# Tuning a nanobody against a Pseudomonas DUF7683 protein

The target is a DUF7683 domain-containing protein from Pseudomonas, possibly just one domain of it.

Target sequence: MTVFRAGKAPLKFEIHGAPTNSDDAVFETKLPTLTTEMLMPIMDWQSEADAVHSYLLTQEQASAIERLTAIPLPKDLELYISCHC

The binder is a 120-residue nanobody, and both chains are numbered sequentially, without an antibody numbering scheme.

Starting binder: QVQLQESGGGLVQPGGSLRLSCTASESLPPGYVMGWYRQISGKERELVARINGGGSTIDYSDSVKGRFTITRDNTKNTVYLQMNSLKRGDTAVYYCNALQLIRFKKDKIWGQGTQVTVSS

The two are predicted to dock like this:
Amino acid sequence: MTVFRAGKAPLKFEIHGAPTNSDDAVFETKLPTLTTEMLMPIMDWQSEADAVHSYLLTQEQASAIERLTAIPLPKDLELYISCHC
Amino acid sequence: QVQLQESGGGLVQPGGSLRLSCTASESLPPGYVMGWYRQISGKERELVARINGGGSTIDYSDSVKGRFTITRDNTKNTVYLQMNSLKRGDTAVYYCNALQLIRFKKDKIWGQGTQVTVSS
Repeated sequence: MTVFRAGKAPLKFEIHGAPTNSDDAVFETKLPTLTTEMLMPIMDWQSEADAVHSYLLTQEQASAIERLTAIPLPKDLELYISCHC
Repeated sequence: QVQLQESGGGLVQPGGSLRLSCTASESLPPGYVMGWYRQISGKERELVARINGGGSTIDYSDSVKGRFTITRDNTKNTVYLQMNSLKRGDTAVYYCNALQLIRFKKDKIWGQGTQVTVSS
């Protein structure tokens, strides 16, 4: 499906973490206070349409998200942020 | 199954340039991170560069930063690695990779690899 959904329900975000040496995620957290607007400068997104993809976080991005949400994130996993609905 | 095909490898003198291409056999889902890895003979495969689905670069290994550039053209299902100022230490098989995390599991696609040899 190439059509982006035009509805304006707020996106909800979550992070999954997987070890470098494993294909299985072993960490999940939902980030209910995190908004697309807060993520725009952290992720360097050009528009809200970018928010619907999955992204591997850098350490700097993960630290910024920790500061905004007060939710600790593991330092030893590859962390992926995505929206969920 | 989506397949990745690398091209552009070859023999080049030190200081030279090569451009690698990696084309997917069909459009990849938007959540795939694409990247280049390399395996220097006798060593483990190592990261070279990664790029997100939206076209933003994620990272470069320190050994290639400033010399290599990863780019992505989603209209052609292709990712590129521009390699400038090549050194003998860049000699390796270069692999294209696409990776997405789907419901707690990494879904990985690897190409077959292309040889880059830097020698005079």

The target's site spans strands bearing His16, Glu78 and Tyr80, a loop carrying the acidic Asp23 and Asp24, and another running from His53 to Leu56. The nanobody meets it with all three binding loops, CDR1, CDR2 and CDR3.

Every structure and binding effect here comes from a computer model, not an experiment. Each round mutates the working design, the best binder so far, and is judged against it.

## Round 1: L101F and K108H

In CDR3, Leu101 rests against the target's His16 and Tyr80, and Lys108 forms a salt bridge with its Asp23. Which way do L101F and K108H shift affinity?

Prediction: Sharply upward. This becomes the working design.

Phe101 keeps those neighbors, reaches target Ala25 and hydrogen-bonds through its backbone to Ser54. His108 holds Asp23 with a hydrogen bond instead. A phenyl ring plausibly fits between the target's rings better than leucine, though either mutation could be responsible.

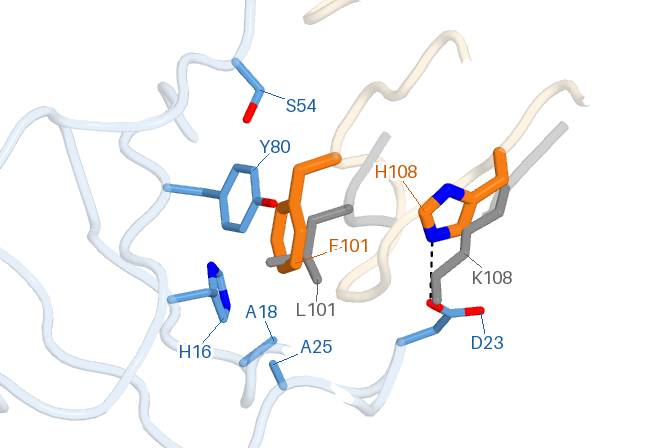
L101F and K108H beside target His16, Asp23 and Tyr80, with old side chains gray, new ones orange and target residues blue. Here and below, any dashes link polar atoms that lie close in one sampled model; some don't hold up in repeat predictions, and the text doesn't count them.

## Round 2: R50Y, L99I and K106T

CDR2's Arg50 and CDR3's Lys106 both pair with target Glu78. Lys106 also hydrogen-bonds to the target backbone at Pro19, Thr20, Ser22 and Asp23, while Leu99 grazes Tyr80. Are R50Y, L99I and K106T a gain, a loss or a wash?

Prediction: A large loss.

The model finds no reliable placement for the binder. Stripping Glu78 of its positive partners is a likely cause.

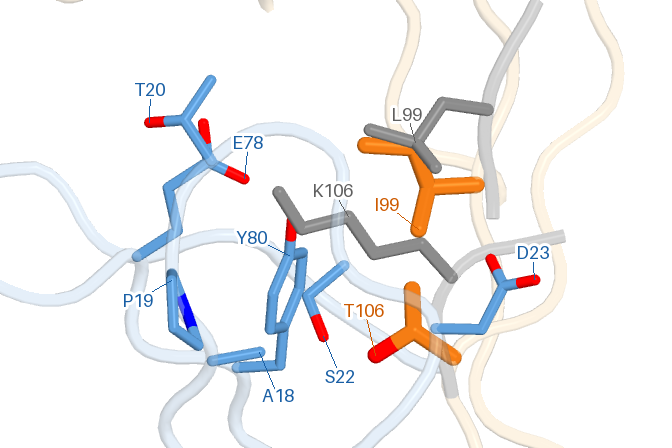
K106T and L99I near target Asp23, Glu78 and Tyr80.

## Round 3: P30L and G31A

In CDR1, Pro30 leans on target His53, and Gly31 skims His53 through Tyr55. Do P30L and G31A compromise binding?

Prediction: Yes, severely.

Ala31 packs against His53 and Tyr55, but Leu30 leaves His53, and Phe101 loses target His16 and Ala25. Even an added methyl may crowd this spot and displace the neighboring loop.

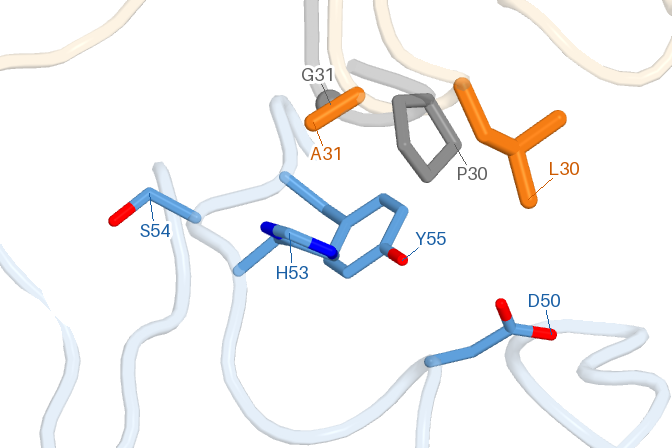
P30L and G31A near target Asp50, His53 and Tyr55.

## Round 4: K105R

CDR3's Lys105 forms a salt bridge with target Asp24. In which direction does K105R move affinity?

Prediction: Upward. K105R joins the working design.

Arg105 lies against both Asp23 and Asp24 and forms salt bridges with them. Its broad guanidinium group probably spans neighboring carboxylates better than lysine's compact amine.

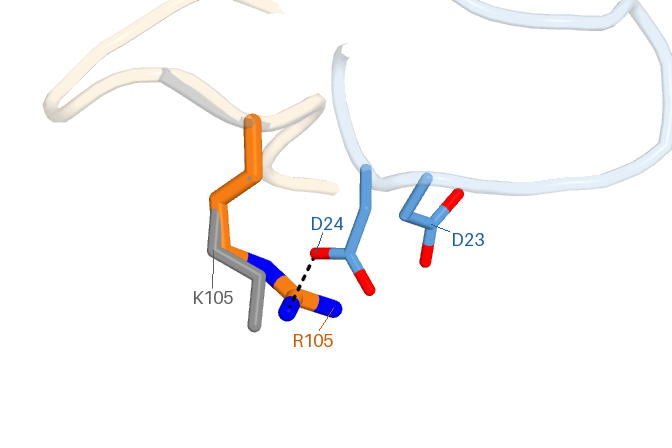
K105R beside target Asp23 and Asp24.

## Round 5: L99Q

The binder's Leu99 packs against target Tyr80. Quick check on L99Q: gain, loss or wash?

Prediction: A wash, so leucine stays.

Gln99 hydrogen-bonds to Tyr80. Tyrosine offers both a ring and a hydroxyl, and the polar contact seems worth about as much as the greasy one.

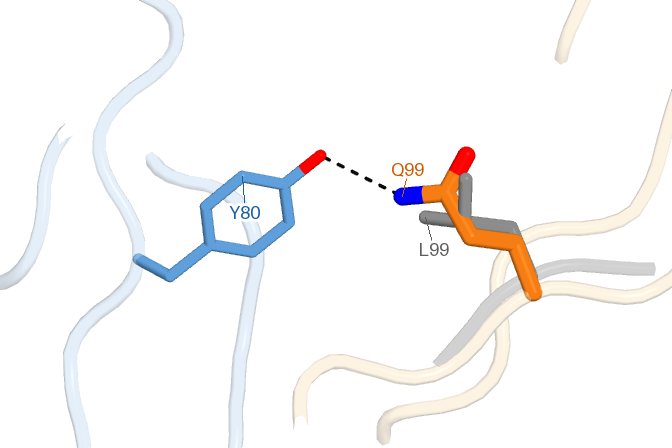
L99Q beside target Tyr80.

## Round 6: F104Y and H108R

CDR3's Phe104 touches target His16 and makes a backbone hydrogen bond with Ala25, while His108 bonds to Asp23. Do F104Y and H108R hurt binding?

Prediction: Yes, binding weakens.

Tyr104 keeps the same contacts, and Arg108 forms a salt bridge with Asp23. Nothing in these contacts explains the decline.

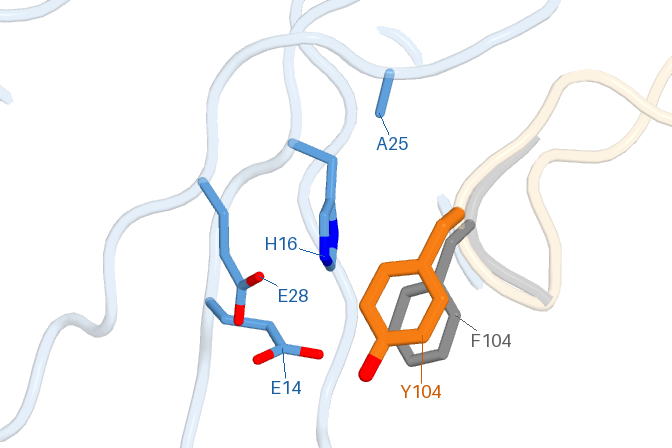
F104Y near target Glu14, His16 and Ala25.

## Round 7: P30I and K106F

The binder's Pro30 sits against target His53 and Tyr55, and Lys106 links the Asp23 loop to Glu78. Where do P30I and K106F send affinity?

Prediction: Steeply downward.

No convincing complex emerges. Phenylalanine has neither lysine's charge nor its side-chain hydrogen bonds, which makes K106F the stronger suspect.

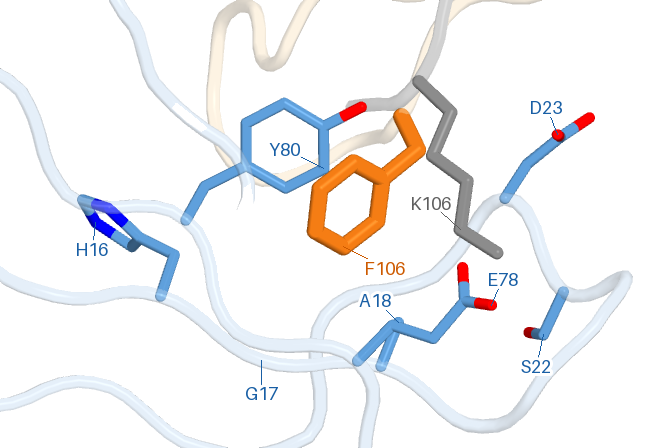
K106F near target Asp23, Glu78 and Tyr80.

## Round 8: F104G

The ring of the binder's Phe104 rests on target His16, and its backbone pairs with Ala25. Is F104G a gain, a loss or a wash?

Prediction: A wash. The working design is unchanged.

The His16 contact disappears, but the backbone hydrogen bond survives. The ring apparently contributes little.

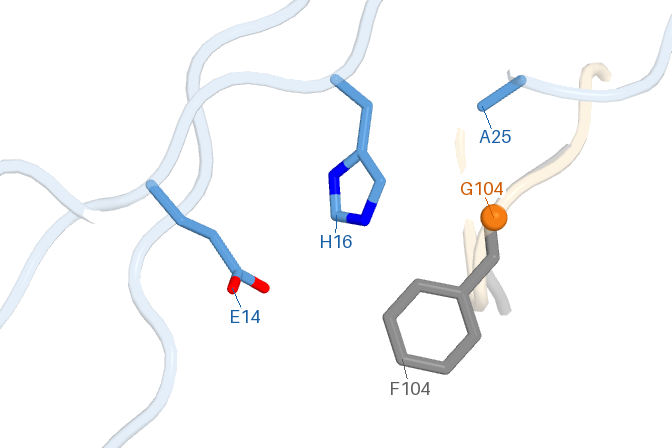
F104G near target Glu14, His16 and Ala25.

## Round 9: P30N, G31T and K106Y

The binder's Pro30 and Gly31 face the target's His53 loop, while Lys106 engages Glu78 and the Asp23 loop. Do P30N, G31T and K106Y compromise binding?

Prediction: Yes, badly.

The binder shifts position. Asn30 drifts off His53, Thr31 hydrogen-bonds to His53 and Ser54, and Tyr106 settles around target His16 and Tyr80. These new contacts seem a poor trade for lysine's polar network.

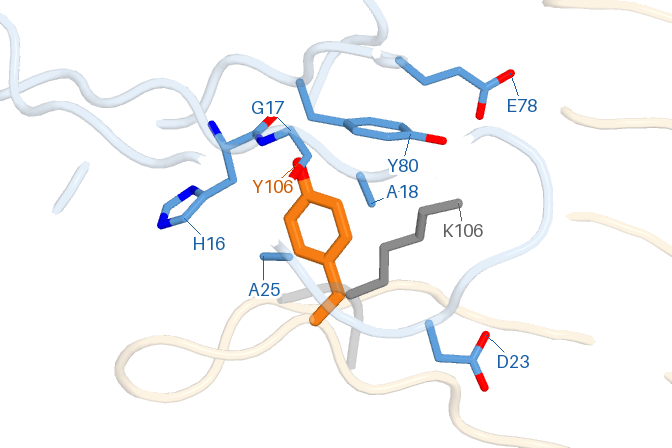
K106Y near target His16, Glu78 and Tyr80, with the old binder laid onto the new pose.

## Round 10: G31N, R50G and R105L

The binder's Gly31 brushes the target's His53 loop, Arg50 pairs with Glu78, and Arg105 with Asp23 and Asp24. Which way do G31N, R50G and R105L push affinity?

Prediction: Far downward.

Asn31 gains contacts with the His53 loop, but Gly50 holds nothing, Leu105 hardly reaches Asp23, and the binder moves. Losing positive charge against this acidic surface probably matters.

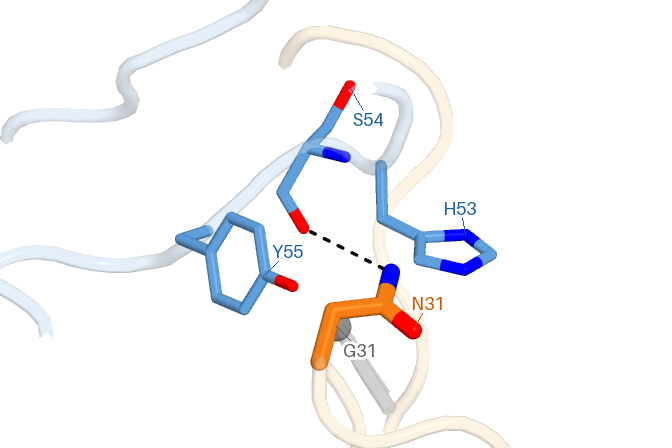
G31N beside target His53, Ser54 and Tyr55.

## Round 11: P30D

The binder's Pro30 packs against target His53 and Tyr55. Does P30D bring a gain, a loss or a wash?

Prediction: A loss.

Asp30 gives up that packing and sits near the target's Asp50, where like charges presumably repel. Phe101 also loses its hydrogen bond to target Ser54.

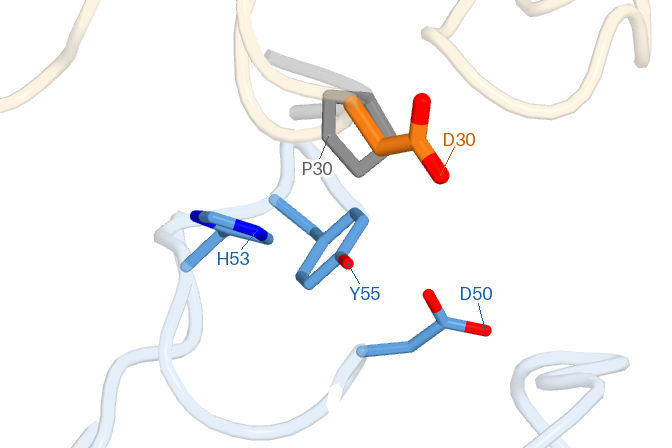
P30D near target Asp50, His53 and Tyr55.

## Round 12: P30I and F104A

The binder's Pro30 touches target His53 and Tyr55, and Phe104 contacts His16 and Ala25. Do P30I and F104A weaken binding?

Prediction: No, binding is intact but no better, so neither is kept.

Ile30 preserves proline's packing, and Ala104 retains the backbone bond. Isoleucine's acceptability here points further toward K106F as the problem in round 7.

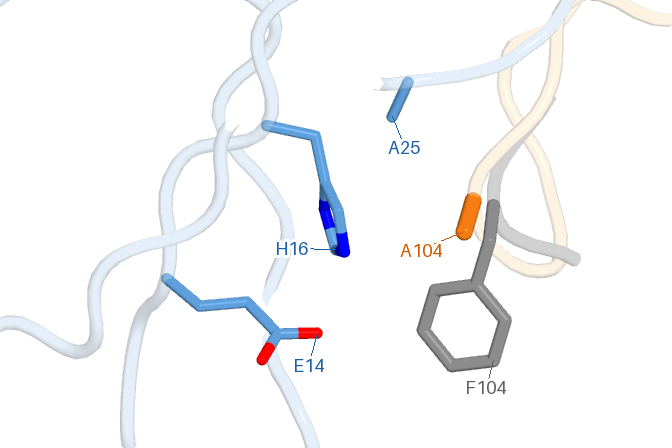
F104A near target Glu14, His16 and Ala25.

## Round 13: R50Q, F104L and H108F

The binder's Arg50 pairs with target Glu78, Phe104 meets His16 and Ala25, and His108 bonds to Asp23. How do R50Q, F104L and H108F shift affinity?

Prediction: Sharply downward.

The model cannot settle on a binding mode. Since position 104 can do without its ring, the lost partners for Glu78 and Asp23 are likelier causes.

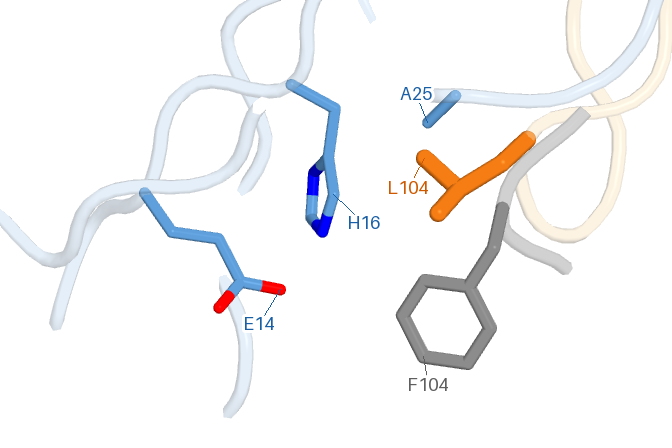
F104L near target Glu14, His16 and Ala25.

## Round 14: F101I and F104M

The binder's Phe101 packs against target His16, Ala25 and Tyr80 and bonds to Ser54. Phe104 also touches His16 and Ala25. F101I with F104M: gain, loss or wash?

Prediction: A heavy loss.

Ile101 lets go of His16 and Ala25 and loses the Ser54 bond. Met104's backbone bonds to Tyr80 instead of Ala25, and Arg105 loses its salt bridge to target Asp23. Branched isoleucine may be a poor substitute for a flat ring, unsettling CDR3.

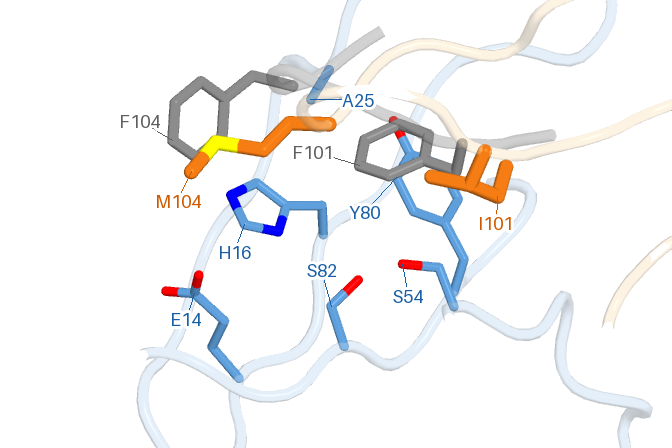
F101I and F104M near target His16, Ala25, Ser54 and Tyr80.

## Round 15: L99N

The binder's Leu99 lies against target Tyr80. Does L99N compromise binding?

Prediction: Yes, it does.

Asn99 scarcely touches Tyr80. One carbon shorter than glutamine, it seems to forfeit leucine's packing without reaching far enough for a hydrogen bond.

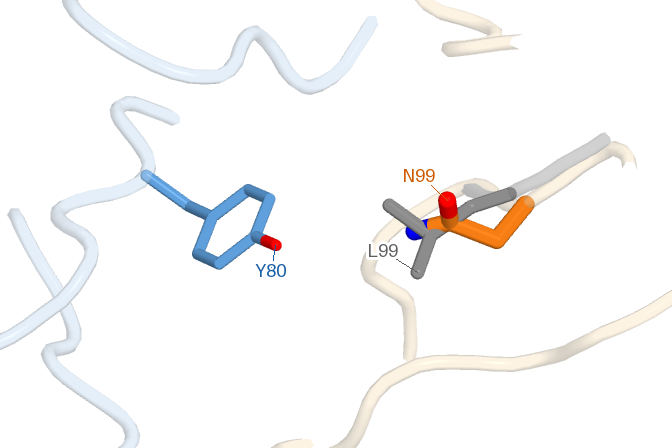
L99N beside target Tyr80.

## Round 16: G54R, L99Q and F104G

CDR2's Gly54 has no lasting target contact. Leu99 touches target Tyr80, and Phe104 meets His16 and Ala25. In which direction do G54R, L99Q and F104G move affinity?

Prediction: Upward. All three enter the working design.

Gln99 hydrogen-bonds to Tyr80, Gly104 keeps the Ala25 bond, and Arg54 just grazes target Asp44 and Gln46. L99Q and F104G were each neutral alone, so attraction between Arg54 and Asp44 is a tempting explanation. That contact is faint, though, and the combination may be what counts.

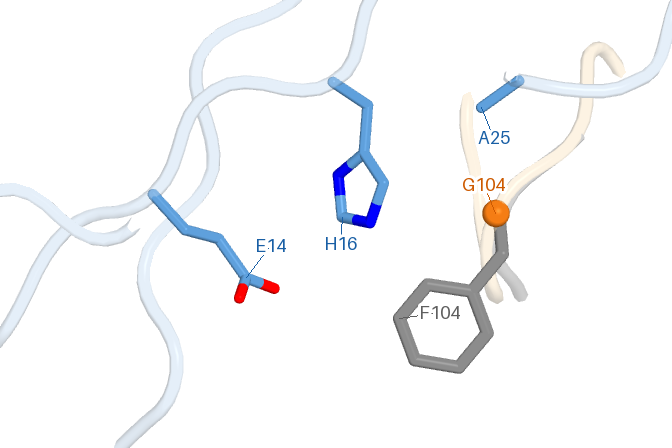
F104G near target Glu14, His16 and Ala25.

## Round 17: G31I and V33Q

In CDR1, Gly31 skims the target's His53 loop and Val33 packs against its Leu56. Are G31I and V33Q a gain, a loss or a wash?

Prediction: A large loss.

Gln33 still touches Leu56, but Ile31 takes over His53 as Pro30 loses it. Crowding at position 31 is again plausible, as is a poor match between polar glutamine and leucine.

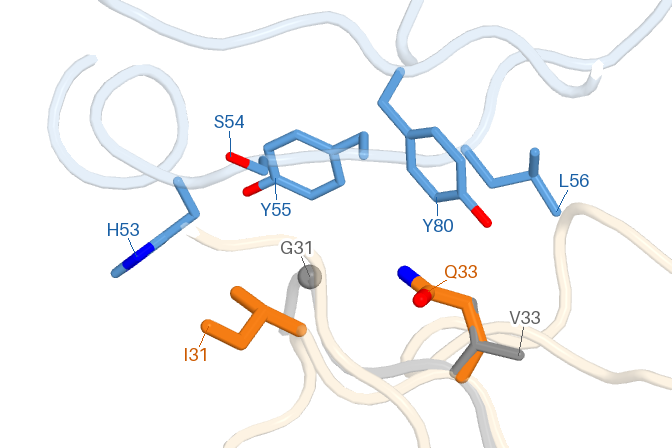
G31I and V33Q near target His53, Tyr55 and Leu56.

## Round 18: P30S and F101Y

The binder's Pro30 rests on target His53, while Phe101 meets His16, Ser54 and Tyr80. Do P30S and F101Y harm binding?

Prediction: Yes, greatly.

Ser30 trades His53 packing for a hydrogen bond to target Tyr55, and Tyr101 keeps phenylalanine's contacts. The lost packing or an awkwardly placed hydroxyl could contribute, but the contacts hardly explain so large a drop.

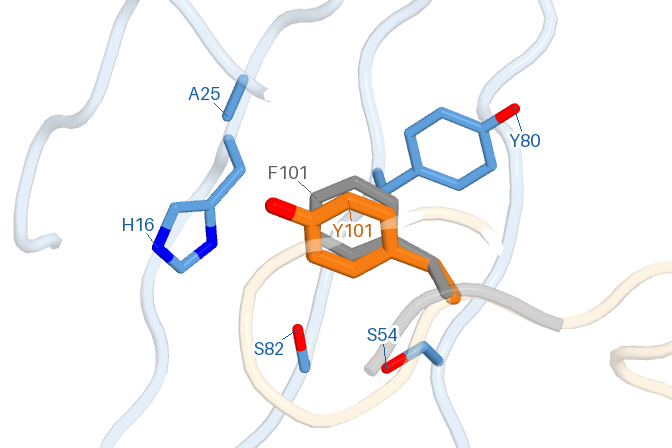
F101Y near target His16, Ser54 and Tyr80.

## Round 19: F101T, R105P and K106R

The binder's Phe101 sits against target His16 and Tyr80, Arg105 pairs with Asp23 and Asp24, and Lys106 ties that loop to Glu78. Which way do F101T, R105P and K106R shift affinity?

Prediction: Far downward.

No dependable pose appears. Threonine removes the ring, and proline removes a charge while constraining the backbone. These changes obscure whether arginine alone could replace Lys106.

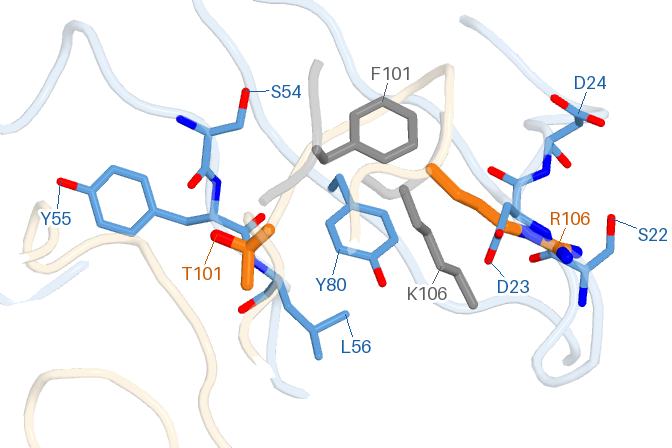
K106R and F101T near target Asp23, Ser54 and Tyr80, with the variant laid onto the earlier design's pose.

## What this target wants

The best design comes from round 16 and carries G54R, L99Q, L101F, F104G, K105R and K108H. Its interface is modelled with confidence, and it is predicted to bind far better than the starting nanobody.

Final binder: QVQLQESGGGLVQPGGSLRLSCTASESLPPGYVMGWYRQISGKERELVARINGRGSTIDYSDSVKGRFTITRDNTKNTVYLQMNSLKRGDTAVYYCNAQQFIRGRKDHIWGQGTQVTVSS

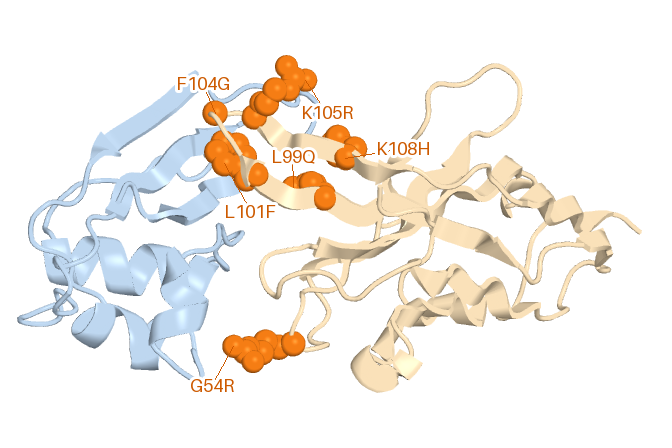
The final complex, with the target pale blue, the binder pale orange and side chains that differ from the start as orange spheres.

The predictions favor positive charge facing the target's acidic residues: binder Arg105 against Asp23 and Asp24, and Arg50 and Lys106 against Glu78, with Lys106 also securing the target's loop backbone. They favor phenylalanine at binder position 101, against target His16 and Tyr80, alongside histidine at 108 for Asp23. Of these, only Arg105 was tested on its own.

Elsewhere the predictions allow some freedom. Binder position 99 needs to reach target Tyr80, as leucine and glutamine do. Position 104 can be as small as glycine while its backbone pairs with target Ala25. Position 30 suits proline or isoleucine packed against target His53, Val33 and Ile58 cover target Leu56, and arginine at 54 may help.

The predictions argue against an acid at binder position 30, near target Asp50, and against the short asparagine at 99. Every variant that enlarges Gly31 or replaces Arg50, Phe101 or Lys106 also fares far worse in the model, though always alongside other mutations, so those residues are best left in place.